The target was an Activator of Hsp90 ATPase 1 family protein from Archaea.

Target sequence: MGRSRTITMTVKKKTGDAFDAILNMPSKMMPDAKINDAGWWSFTGPHGKSKLKFNENKSLGILDHQFIDEESSWNVPMRVVSNGDVSEIIVTLNKPDEITDEQFDQRMDEINEMFSSMKNIIESES

Starting minibinder: SFYIGLLFFIFQYMKSPDPNRYEMALELFRAVKKAMDEGKKSEEDQEELREKMRKILERYAQQ

All structures here, and all gains, losses and ties in binding, were computed rather than measured.

The first variant combined F to D at position 9 with R to T at position 21. On binder helix 1, F9 lay against target M25, P26, M29, M30 and F43; on helix 2, R21 touched target H47 and formed salt bridges with D69 and E71. The pair yielded a looser predicted binder. No reliable pose emerged, and a carboxylate among methionines seemed a likely cost, though either mutation could have contributed.

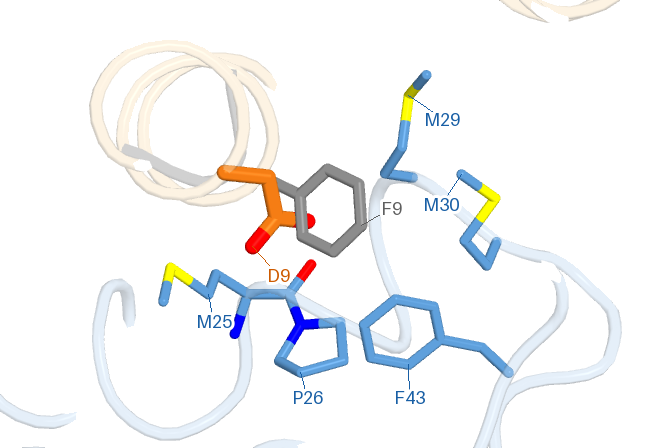
F to D at position 9, overlaid on the parent's pose near target M25, M29 and F43, with the old side chain gray, the new orange and target residues blue. Here and below, any dashes link polar atoms that lie close in one sampled model; the discussion ignores those that don't recur across predictions.

Next came F to W at position 2 and L to R at position 7, in helix 1, where F2 grazed target K28 and L7 rested on target M118. The model suggested far lower affinity. It could not place the binder confidently, perhaps because arginine brought charge onto a nonpolar surface.

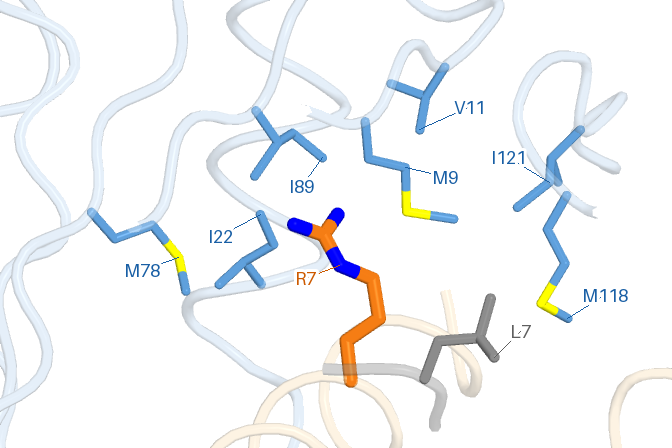
L to R at position 7, overlaid near target I22, M78 and M118.

I to L at position 4 altered a helix 1 residue touching target V11, K13 and A21. Predicted binding improved, and this variant became the parent. L4 reached target A18, A21 and I122, while binder S1 gained a hydrogen bond to target E125. Leucine probably fitted better, and it generally favors helices.

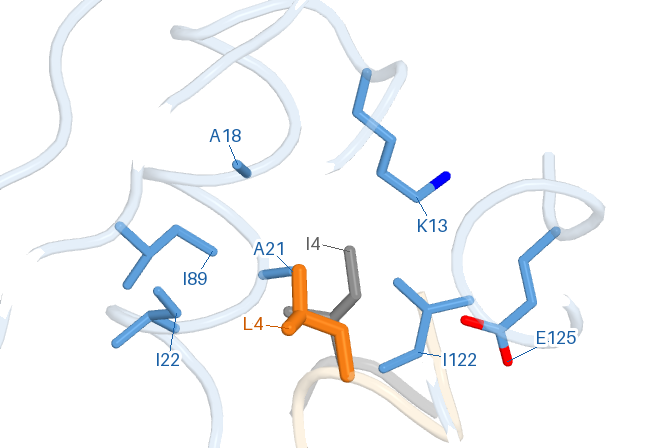
I to L at position 4, with target A18, A21 and I122.

F to T at position 8 and F to I at position 9 replaced neighboring rings: F8 sat among target I22, M78, I89 and F115, and F9 against target M29, M30 and F43. The modelled interaction suffered. T8 only brushed target M25 and M118, and I9 retained just target M29, suggesting that the smaller side chains left hydrophobic space unfilled.

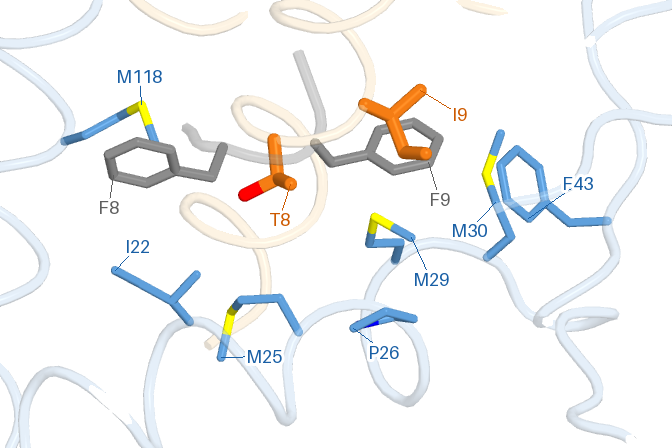
F to T at position 8 and F to I at position 9, with target M25, M29 and M118.

S to E at position 1 changed the N-terminal residue that hydrogen-bonded to target E125. Against the parent, it ranked lower for predicted binding. E1 touched target A21, paired with target K28 and made a backbone hydrogen bond to E125. Placing an acid near E125 may have outweighed the salt bridge.

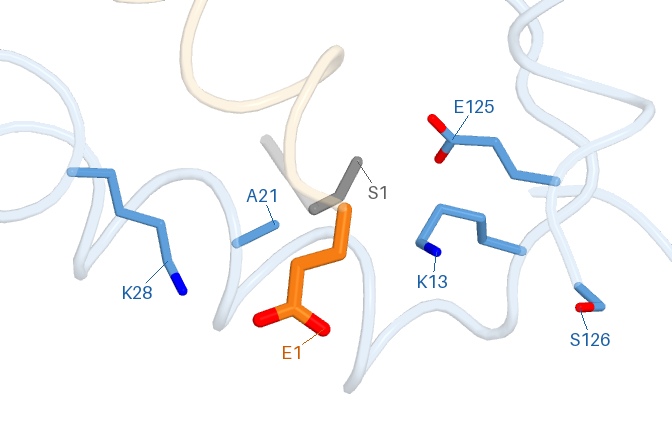
S to E at position 1, with target A21, K28 and E125.

S to D at position 1 replaced that same serine with a shorter acid. This yielded a looser binder in the prediction. D1 touched target A21 and formed a salt bridge with target K13, while binder L4 lost target I122. Negative charge apparently suited this terminus poorly, whichever lysine it found.

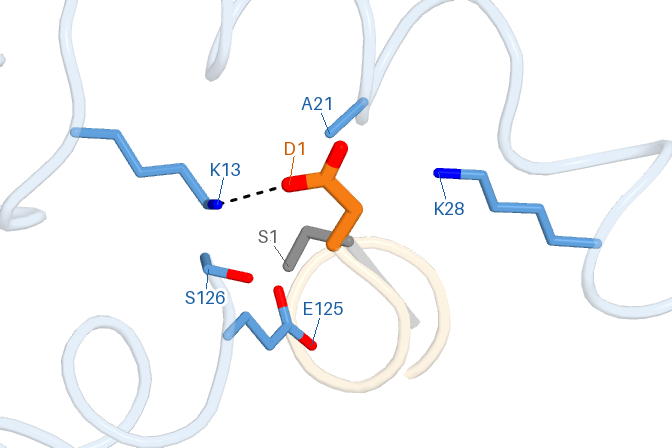
S to D at position 1, with target K13, A21 and E125.

R to L at position 21 removed an arginine that lay along target P46 and H47 and hydrogen-bonded to the latter. The model left affinity about where it was, and the parent stayed. Leucine covered the same residues, so nonpolar contact seemed sufficient here.

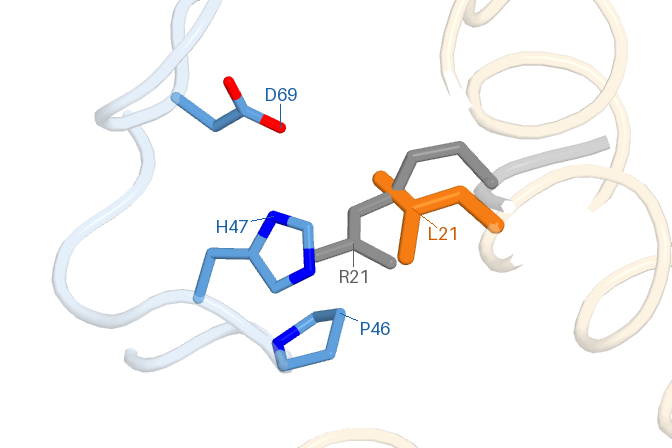
R to L at position 21, with target P46 and H47.

Q to L at position 12 came with F to Y at position 29. Q12, on helix 1, touched target M25 and F67 and hydrogen-bonded to target H65 and, through backbone, W74; F29, on helix 2, met target M114 and M118. Predicted binding fell sharply. There was no dependable pose. Stranding H65 or burying a hydroxyl among methionines could each have been costly.

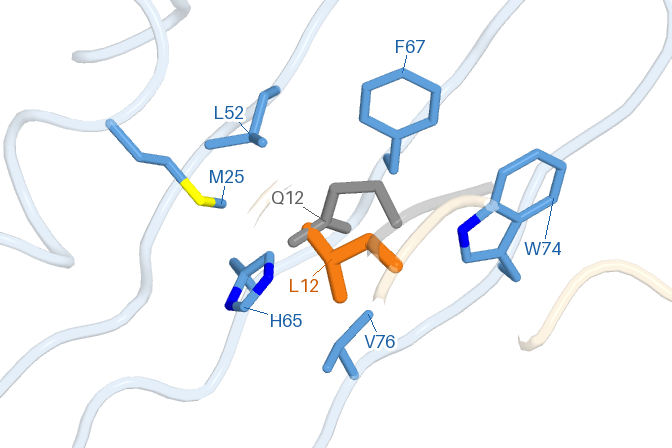
Q to L at position 12, overlaid near target H65, F67 and W74.

R to L at position 21 was then paired with L to M at position 57, where the helix 3 leucine touched target M30 and P46. The computed interaction benefited, and both mutations were carried forward. L21 stayed on target P46 and H47, and binder D18 gained a hydrogen bond to H47. Since L21 alone had been neutral, M57 probably made the difference, although its glancing contacts with target M29, G45 and P46 did not explain how.

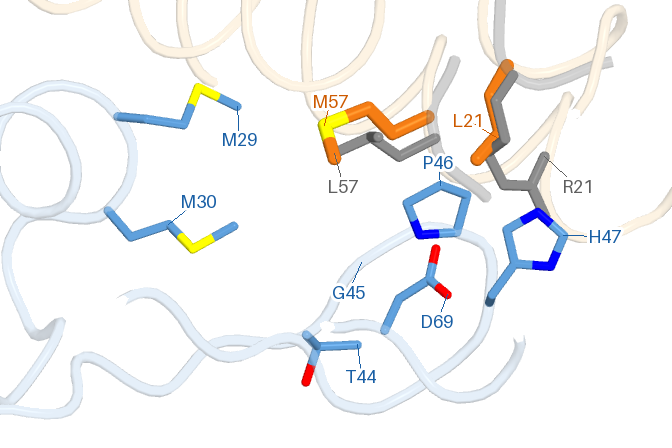
R to L at position 21 and L to M at position 57, with target M29, P46 and H47.

F to W at position 29 and M to V at position 36 both lay on helix 2, where F29 met target M114 and M118, and M36 met target M118 and I121. The variant ranked above the parent for predicted binding and replaced it. W29 added target S117, V36 kept target I121, and binder Y3 settled onto target M118 and I121. Repacking of this patch may have helped, but this comparison could not separate the mutations.

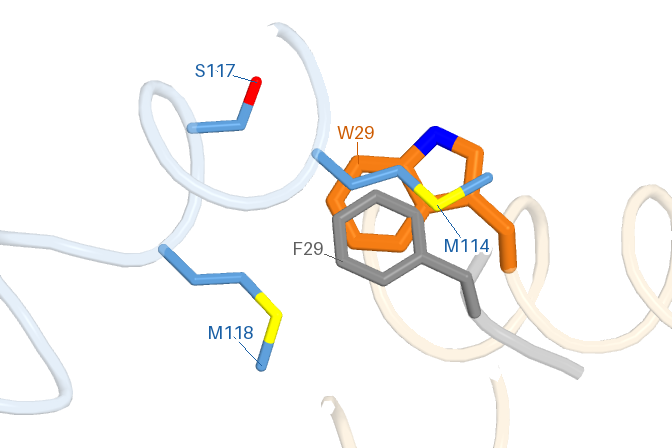
F to W at position 29, with target M114, S117 and M118.

F to Y at position 9 accompanied D to E at position 18. F9 touched target M25, M29 and M30, while D18, in the loop after helix 1, hydrogen-bonded to target H47 near E71. Together they yielded a looser predicted binder. Y9 met target M29 and F43; E18 kept the hydrogen bond but lay near both target D69 and E71. A buried hydroxyl or added repulsion could have been responsible.

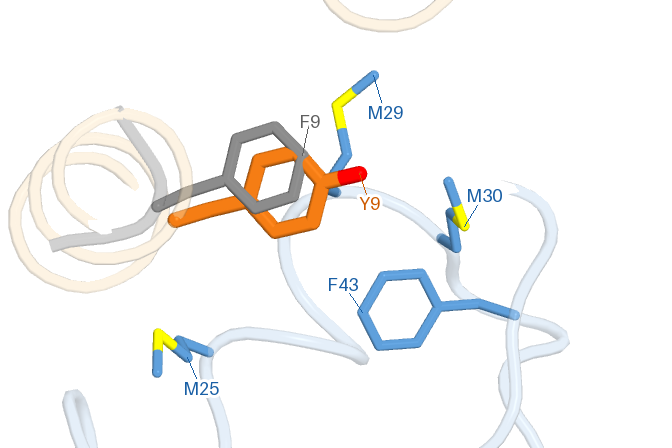
F to Y at position 9, with target M25, M29, M30 and F43.

Y to E at position 22 was tried with R to K at position 50. On helix 2, Y22 leaned on target R107 and hydrogen-bonded to target E110; on helix 3, R50 touched target M29. The model put affinity far below the parent's and gave no trustworthy pose. The likelier cause was trading a ring for an acid beside E110, since lysine was a conservative change.

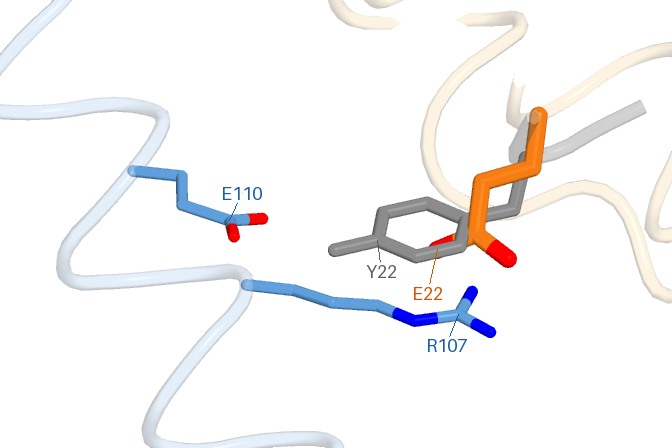
Y to E at position 22, overlaid near target R107 and E110.

K to L at position 15 changed the end of helix 1, where lysine lay against target W74. Predicted binding was essentially unchanged, and the parent was retained. L15 touched target W74 and L93, and the pose shifted, with binder L4 taking over target M118 and I121 from binder Y3. Gains and losses may have cancelled.

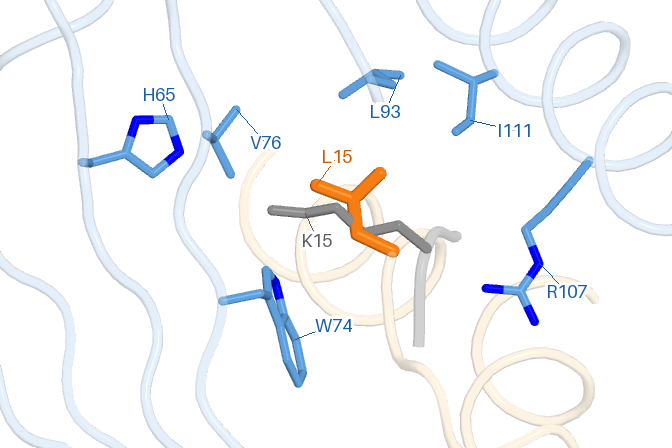
K to L at position 15, with target W74 and L93.

L to N at position 21 and Y to E at position 22 replaced the leucine on target P46 and H47 and the tyrosine on target R107 and E110. The modelled interaction suffered badly. N21 scarcely reached P46, E22 found no stable partner, and binder M14 lost target M114. The polar pair seemed to loosen the start of helix 2 from the target.

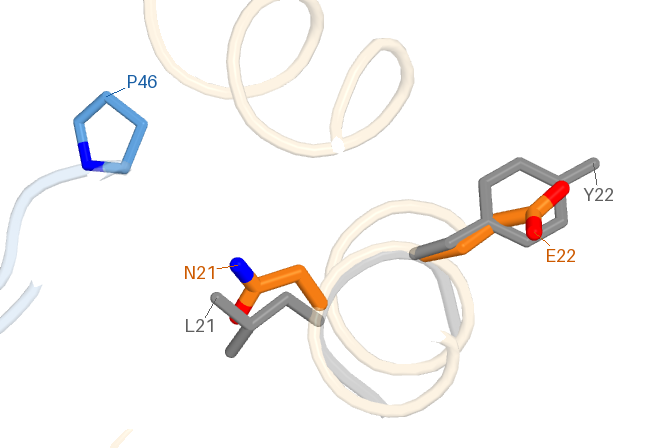
L to N at position 21 and Y to E at position 22 near target P46, with the parent overlaid on the new pose.

Y to H at position 13 altered the helix 1 ring that contacted target P46 and F67. It ranked far below the parent for predicted binding. No pose was convincing, but the smaller, more polar histidine presumably covered those nonpolar rings poorly.

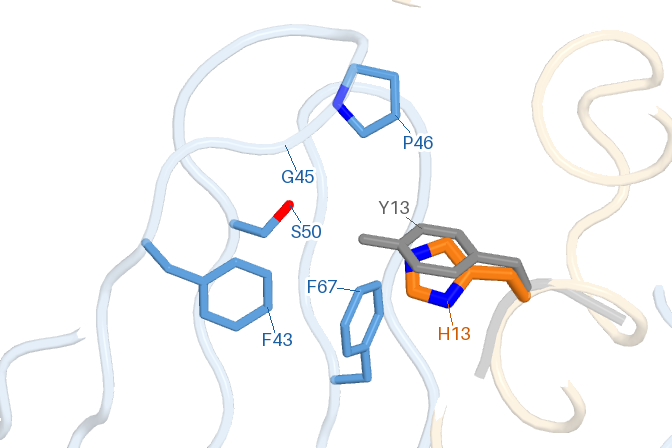
Y to H at position 13, overlaid near target P46 and F67.

F to R at position 9 replaced the ring against target M25, M29 and M30. This alone yielded a much looser predicted binder. Its placement was uncertain; the methionine patch probably offered nothing to repay stripping water from a charge.

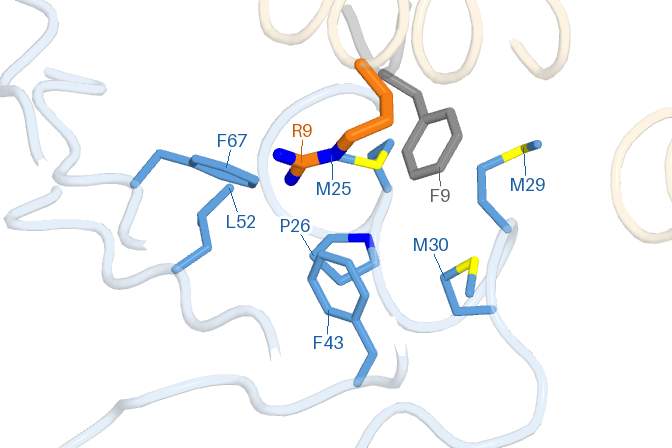
F to R at position 9, overlaid near target M25, M29 and M30.

Y to A at position 22 and R to N at position 50 shortened the tyrosine beside target R107 and E110 and the arginine on target M29. The model suggested much lower affinity, without a reliable pose. No acid was introduced, so losing the tyrosine itself may have mattered, though position 22 was never mutated alone.

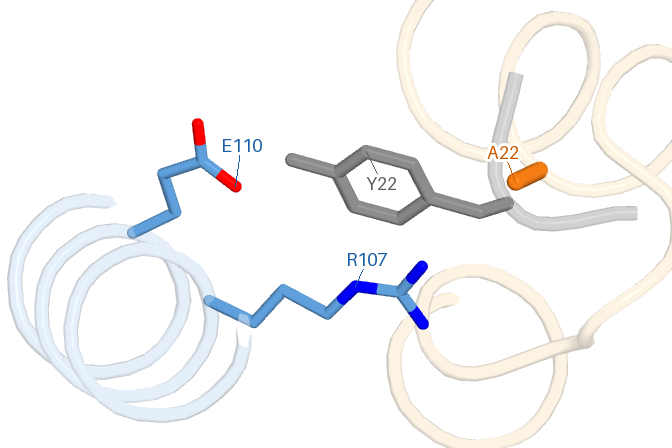
Y to A at position 22, overlaid near target R107 and E110.

W to F at position 29 restored the smaller ring where tryptophan touched target M114, S117 and M118. Predicted binding improved, and the mutation was kept. F29 held both methionines, while binder F11 gained target M114 and binder Q12 regained target M25, perhaps because helix 1 could seat better. The earlier gain from mutating positions 29 and 36 therefore appeared to belong to V36.

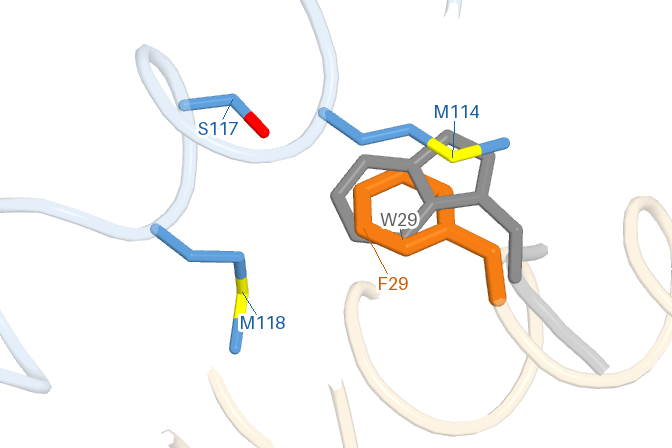
W to F at position 29, with target M114, S117 and M118.

That variant was the best overall and ranked far above the start for predicted binding. It carried I to L at position 4, R to L at position 21, M to V at position 36 and L to M at position 57.

Final sequence: SFYLGLLFFIFQYMKSPDPNLYEMALELFRAVKKAVDEGKKSEEDQEELREKMRKIMERYAQQ

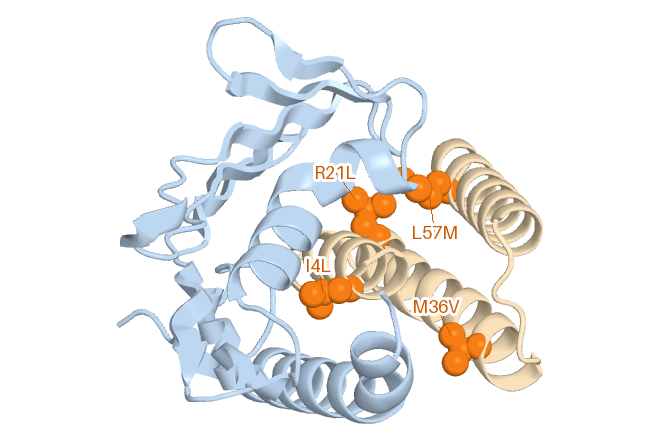
The final complex, with the target pale blue, the binder pale orange and side chains differing from the start as orange spheres.

The predictions favored a largely hydrophobic face on binder helix 1: leucine at position 4 against target A18, A21 and I122, leucine at 7 on target F115 and M118, phenylalanines at 8 and 9 in the patches around target M78 and M29, and tyrosine at 13 on target P46 and F67. Binder Q12 and Y22 supplied hydrogen bonds to target H65 and E110 and seemed worth keeping, though they, like L7 and F8, were only changed alongside other residues.

Elsewhere on the binder, the model preferred phenylalanine to tryptophan at 29, valine to methionine at 36 and, alongside L21, methionine at 57. Positions 15 and 21 accepted either leucine or their original basic residue. The predictions argued against acids at position 1, charges facing the methionine-rich surfaces, and smaller or more polar replacements for the rings at 8, 9, 13 and 22.